Nanobody design against an HTH arsR-type domain-containing protein

Target, a bacterial HTH arsR-type domain-containing protein: MTKKIAKSSKQTKEIYQRNAEIYKLLANPIRLEILDILKDREVSLDELSERVGIRKPNTSQHLAILRYLKVVTVRKEGQKAFYKIVDKRITEPSKILQKLWGNKSF

Starting nanobody, numbered sequentially along the chain: QVQLQESGGGLVQAGGSLRLSCVASGRTLGITEDVWFRQAPGKERKFVAAIVGSSTNYAESVKGRFTISRDNAKNTVHLQMNSLKPEDTAVYYCHSFVFPTRGEYWGKGTQVTVSS

Co-folded model of the target and the binder:
């Protein structure tokens, strides 16, 4: 009992550490916008770049971070790249924050 | 305009160390997110490490071997690379994102080659 409880508590702290690492890399307005764009369908690099309003190389670098997190996948067709969100539920925290704070300033 | 310049790359034997620097010329306003990526020939550019303030992230393949740090007085980001492996061979790029202006800057890269 006591040893099992202590091991469970250590595993719980490791979950917080892992989640914090994910949150840190998601804490970028460009990456949050990319995920919101991808929540409904697969999108090309060209379209993503146009919609977020930054050049393709910069967009690709943000996508490399999202792929590292395994929240986005890529499909290649020749020289074109298409991106898809792995699970759109990753966008739910942003929706919750919008409902709580909306357009309020901090 | 802010310009980023990487330096510190080179040829090193496996097990060796290198220290990369990314120097920003010009004034940086606000907090930055600084990221190192690497790209091996014929491969996609991959995340290596990131820093925002005192908060750091590392790719699993480099944890415990690489350390990212920032010297705000010199507008410089460093990547200390220890226990280098041939798999670390790549061009290393720095990228900087500035809060809240959303300015983005990147350099041309520095080559790191790790021989067996």
């Amino acid at each position: 009992m006591t040893k099992k409880i202590a091991k469970s508590s250590k595993q719980t702290k490791e979950i917080y550490q892992r989640n914090a690492e994910i949150y840190k890399l998601l804490a970028n307005p460009i990456r949050l916008e990319i995920l919101d764009i991808l929540k409904d369908r697969e999108v090309s690099l060209d379209e993503l770049s146009e919609r977020v309003g930054i050049r393709k190389p910069n967009t690709s670098q943000h996508l490399a971070i999202l792929r590292y997190l395994k929240v986005v996948t890529v499909r290649k067709e020749g020289q074109k790249a298409f991106y898809k969100i792995v699970d759109k539920r990753i966008t739910e925290p942003s929706k919750i924050l919008q409902k709580l704070w909306g357009n309020k300033s901090f | 305009q802010v310009q980023l310049q990487e330096s510190g790359g080179g040829l090193v034997q496996a097990g060796g160390s290198l220290r990369l620097s990314c120097v920003a010329s010009g004034r940086t306003l606000g907090i930055t997110e600084d990221v190192w990526f690497r790209q091996a020939p014929g491969k996609e550019r991959k995340f290596v490490a990131a820093i925002v303030g005192s908060s750091t992230n590392y790719a699993e393949s480099v944890k415990g071997r690489f350390t990212i740090s920032r010297d705000n007085a010199k507008n410089t980001v460093h990547l200390q690379m220890n226990s280098l492996k041939p798999e670390d061979t790549a061009v290393y790029y720095c990228h900087s994102f500035v809060f809240p202006t959303r300015g983005e800057y990147w350099g041309k890269g520095t080559q790191v080659t790790v021989s067996s």

All structures and changes in binding described here are predictions, not measurements.

Round 1 tries N57E/F97M, and predicted binding is sharply reduced. In the starting binder, N57 in CDR2 hydrogen bonds to the backbone of target E21, while F97 in CDR3 rests on target N28, P29 and I30. The variant cannot be placed reliably. A carboxylate near E21 and the loss of an aromatic ring are both plausible costs.

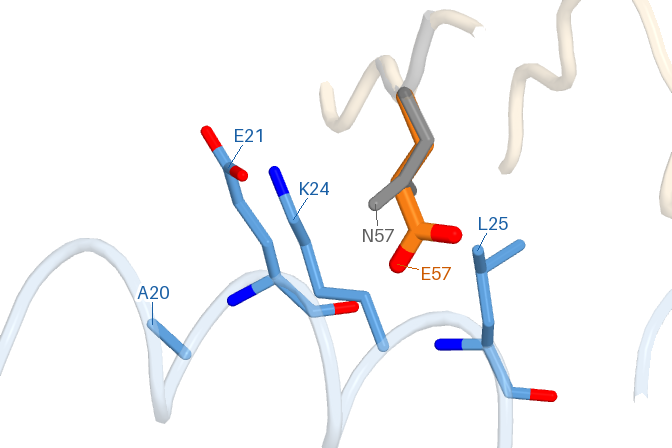
N57E overlaid on the earlier pose near target E21, K24 and L25, with the old side chain gray, the new one orange and target residues blue. Dashes in these pictures mark polar contacts in a single prediction; the description keeps to bonds found in a majority of the models.

Round 2, S55L/Y58F/A59E in CDR2, ranks far lower. Binder S55 originally grazes target K24, while the Y58 backbone and A59 both meet target Y68. No dependable pose emerges to show which mutation is responsible.

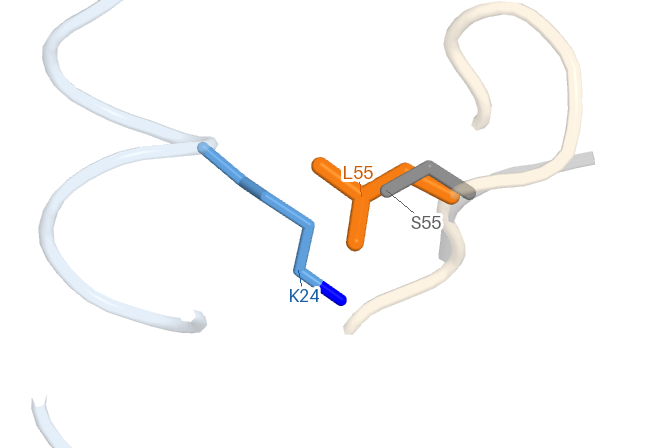
S55L overlaid on the earlier pose beside target K24.

In round 3, E33I/A59I/H95N is predicted to be very damaging. Binder E33 in CDR1 normally forms a salt bridge with target R31 and a hydrogen bond with N28, and binder H95 hydrogen bonds to target Q61. Isoleucine can make neither of E33's bonds, which may contribute, but the new pose is uncertain.

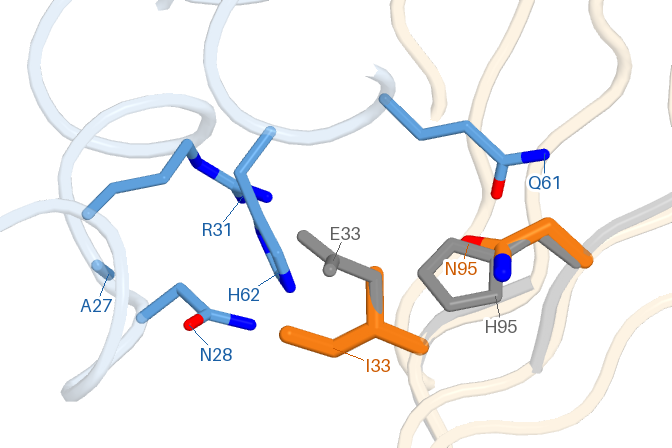
E33I and H95N overlaid on the earlier pose near target N28, R31 and Q61.

Round 4 introduces N57Y/E104L, which is predicted to be tolerated. Binder Y57 keeps the bond to the target E21 backbone, adds one to its side chain and reaches Y68. Binder L104 still lies against target N58 and H62 but gives up the hydrogen bond to H62. Contacts also shift elsewhere, so gains and losses may cancel. The starting sequence remains the working design.

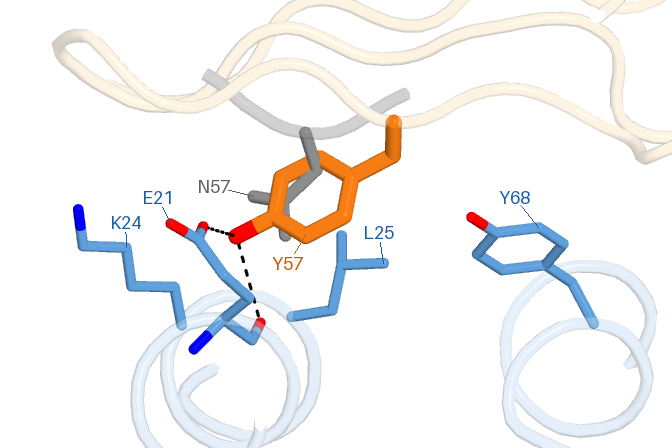
N57Y among target E21, K24, L25 and Y68.

Round 5 tests S55G, and predicted binding is essentially unchanged. Serine and glycine both only brush target K24, suggesting that this side chain contributes little. Binder E44 loses its salt bridge to target K76 without evident cost. The mutation is not kept.

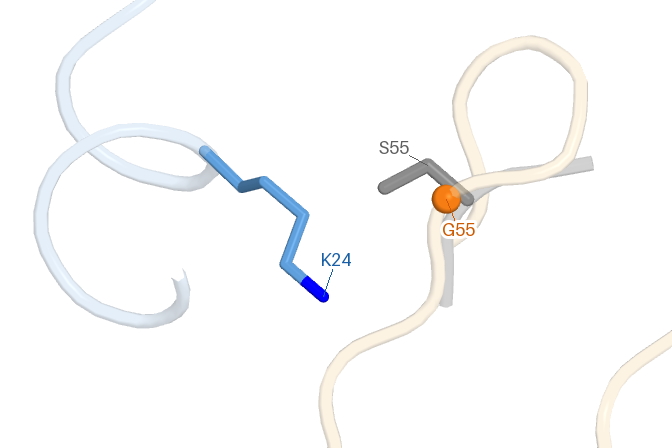
S55G beside target K24.

With H95M/R102W/E104D, round 6 ranks lower. The original CDR3 residues make polar contacts with target Q61, E33 and H62, respectively. Tryptophan cannot replace the arginine's salt bridge to the target's E33, though without a trustworthy pose that is only one candidate cause.

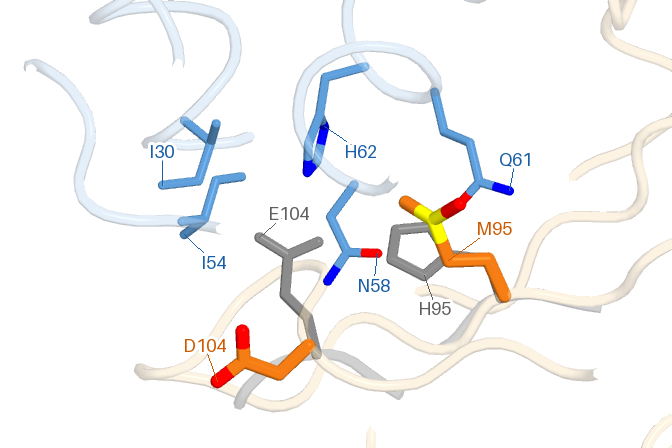
E104D and H95M near target N58, Q61 and H62.

Round 7 makes V35W, and the design is much less likely to bind, by the model. Binder V35 sits against target I65, a hydrophobic residue also contacted by framework F37. The variant has no reliable placement, and the likeliest inference is that tryptophan is too bulky for this spot.

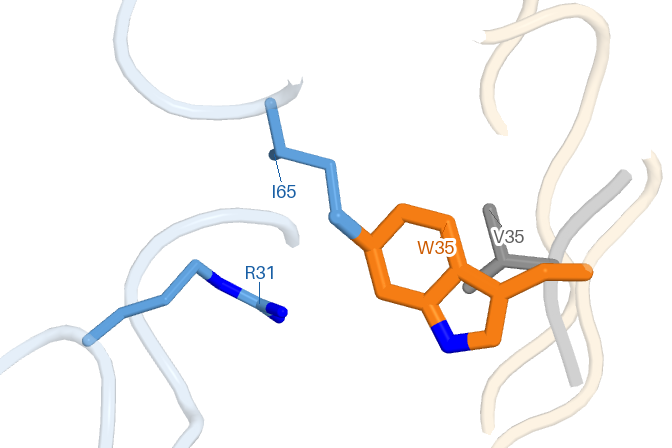
V35W with target R31 and I65.

In round 8, Y58F/A59Y/E104P reduces predicted binding. It enlarges the binder alanine facing target Y68 and removes the side chain that hydrogen bonds to target H62. Proline may also distort CDR3, but the pose is too uncertain to separate these effects.

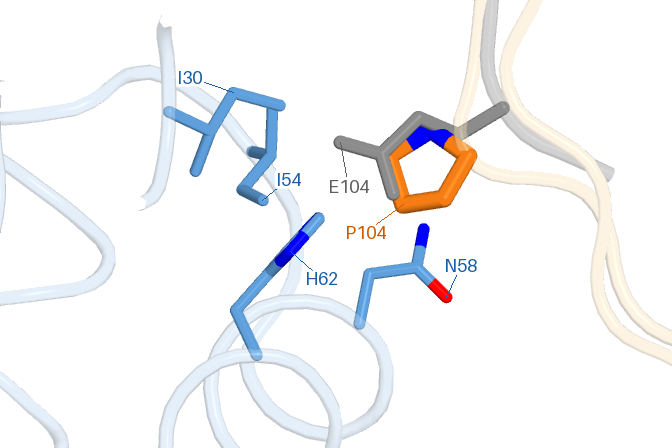
E104P near target I54, N58 and H62.

Round 9 tries E104H, which is predicted to be advantageous. The histidine keeps a hydrogen bond to target H62 and contact with N58, and newly reaches I54. A largely neutral ring may suit this site because it can both pack and hydrogen bond. E104H enters the working design.

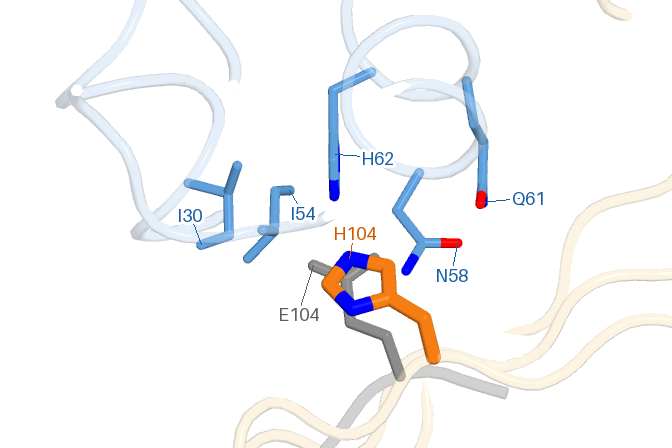
E104H near target I54, N58 and H62.

Round 10, E33Q/A59V, ranks far below the working design. Glutamine preserves the size of binder E33 but not the charge that pairs with target R31, and valine adds bulk against target Y68. Either could matter, and the model settles on no clear pose.

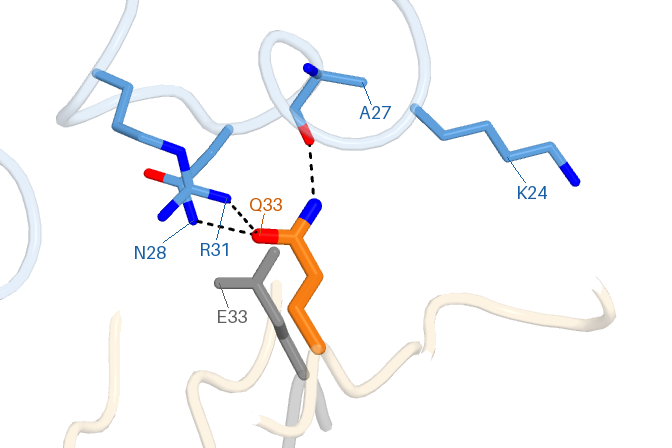
E33Q with target N28 and R31.

In round 11, N57M/H104D is predicted to be damaging. Binder M57 gains hydrophobic contact with target Y68 and L69 but loses the bond to the E21 backbone. The binder's T56 and K63 also lose their bonds to target K24 and E21, respectively. Binder D104 still hydrogen bonds to target H62 but no longer reaches I54. The extra packing apparently does not repay these losses.

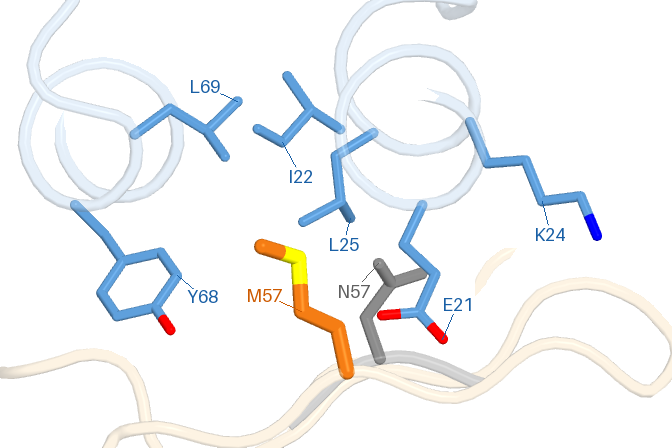
N57M among target E21, L25, Y68 and L69.

Round 12 tests S55T/F97M, and predicted binding is reduced. Binder T55 now leans on target K24, but M97 holds only target I30, where phenylalanine also covered N28 and P29. A flexible chain probably covers this patch less well than a flat ring, although the two mutations are not separated.

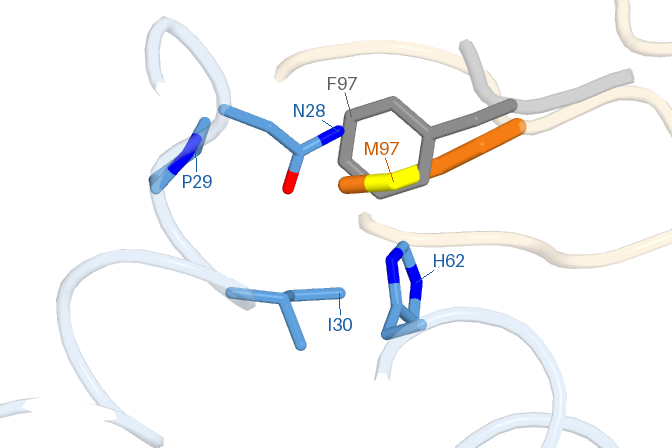
F97M against target N28, P29 and I30.

With E33D/R102V, the round 13 design is far less likely to bind, by the model. Both positions supply salt bridges, binder E33 to target R31 and binder R102 to the target's own E33. Aspartate may be too short and valine has no charge, but no reliable pose is available to confirm either idea.

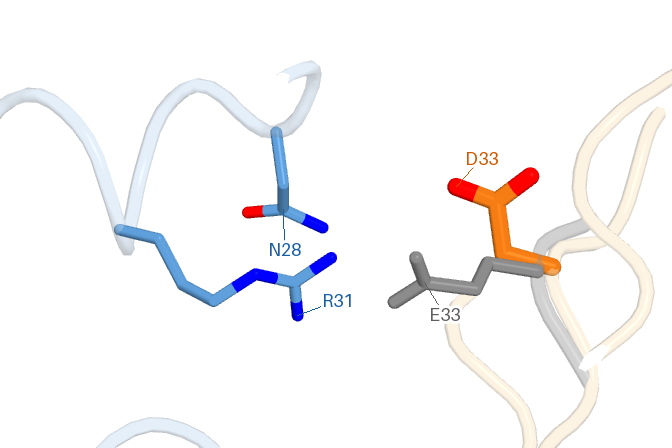
E33D overlaid on the earlier pose near target N28 and R31.

Round 14 brings Y58P/F99Y, and predicted binding is improved. Binder F99 only skimmed the target, whereas Y99 hydrogen bonds to the target A27 backbone and rests on P29. Binder P58 loses the backbone bond to target Y68, while nearby S55 and N57 gain hydrogen bonds to target K24, perhaps because proline reshapes CDR2. Either mutation could explain the gain, and both join the working design.

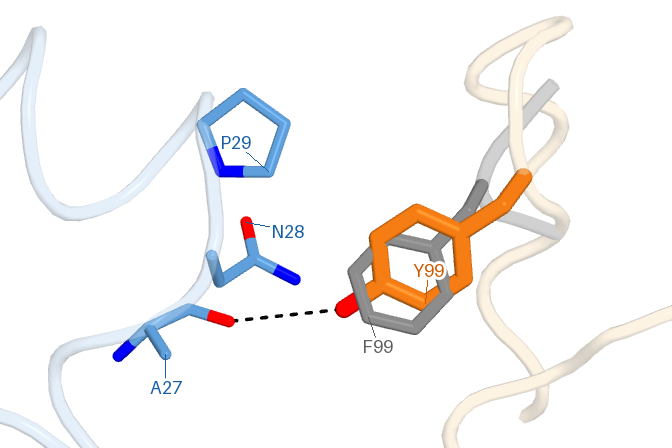
F99Y beside target A27, N28 and P29.

Round 15, P58A/F97L/Y99R, is predicted to be strongly damaging. Binder A58 restores the backbone bond to target Y68, and R99 keeps the tyrosine's contacts. Binder L97, however, only grazes target N28 and H62, and binder V35 and F47 lose contact with target I65 and L25. The missing ring at 97 is a likely contributor.

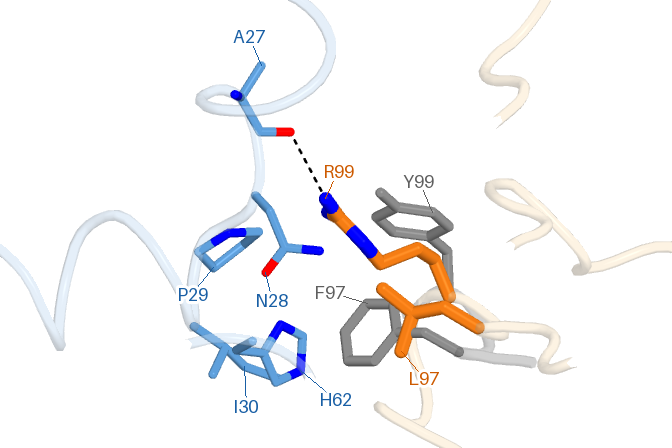
F97L and Y99R near target A27, N28, P29 and I30.

In round 16, N57Q/F97L/Y99N ranks much lower. The longer binder Q57 misses the hydrogen bond to the target E21 backbone, L97 again makes only glancing contact, and N99 scarcely reaches target P29. Both CDR2 and CDR3 seem to loosen, so no single mutation takes the blame.

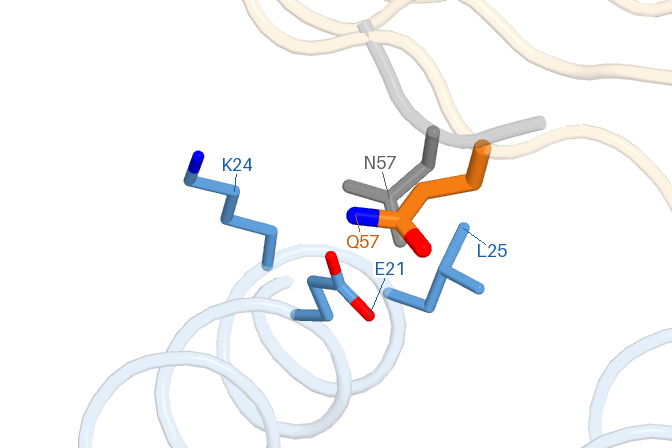
N57Q with target E21, K24 and L25.

Round 17 tries A59P/F97Y/Y99L, and predicted binding is greatly reduced. Binder P59 loses the alanine's contact with target Y68, and L99 makes no lasting contact. Binder Y97 stays on target N28 and I30 but leaves P29, so even an aromatic replacement does not reproduce phenylalanine's fit in this combination.

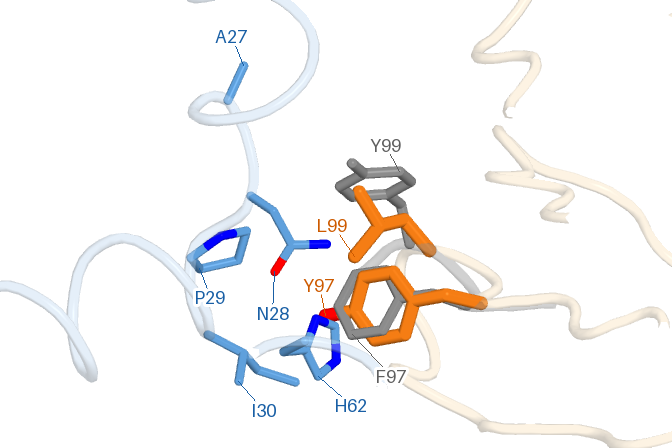
F97Y and Y99L near target N28, P29 and I30.

Round 18, I31K/Y99F/P100S, ranks higher and becomes the working design. Binder positions 31 and 100 make no persistent target contact before or after. Binder F99 stays on target P29 but gives up the bond to A27, and binder S55 and N57 lose their bonds to target K24. The contacts do not explain this gain.

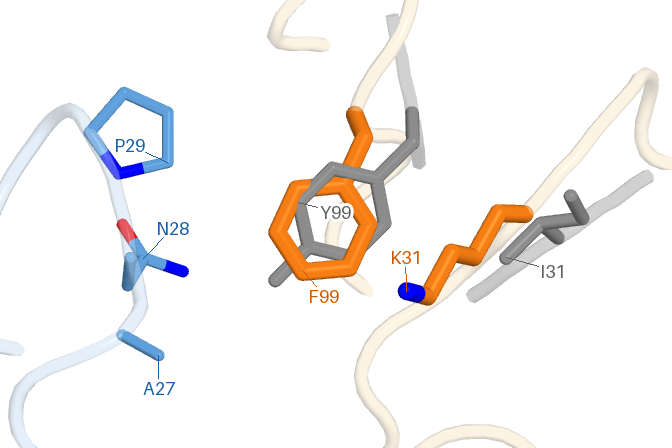
Y99F and I31K, with target A27, N28 and P29.

The best design overall is that of round 18, carrying I31K/Y58P/P100S/E104H relative to the start. It ranks far higher than the starting nanobody, and its interface is predicted with moderate confidence.

Final sequence: QVQLQESGGGLVQAGGSLRLSCVASGRTLGKTEDVWFRQAPGKERKFVAAIVGSSTNPAESVKGRFTISRDNAKNTVHLQMNSLKPEDTAVYYCHSFVFSTRGHYWGKGTQVTVSS

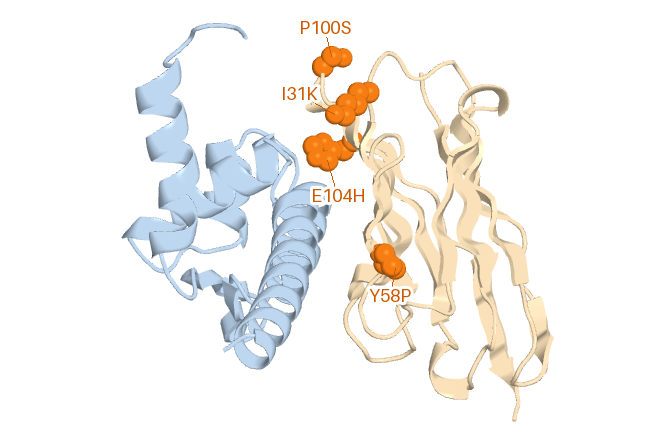
The whole final complex, with the target pale blue, the binder pale orange and side chains that differ from the start as orange spheres.

The predictions favor a binder with phenylalanine at 97 over target N28, P29 and I30, supported by F99 on P29. They favor a compact hydrophobic residue at 35 against target I65, and histidine at 104 among target I54, N58 and H62. Around these, the best design keeps binder E33 paired with target R31, R102 with target E33, H95 with target Q61, and a small A59 on target Y68. Position 57 appears to prefer a hydrogen bond donor that fits the target E21 backbone, such as asparagine or tyrosine. Framework F37 and F47 add packing and E44 and K63 add salt bridges, though none of these is tested by mutation.

The predictions argue against tryptophan at 35 and, on evidence from combined mutations only, against replacing binder E33, A59, H95, F97 or R102, or putting aspartate or proline at 104.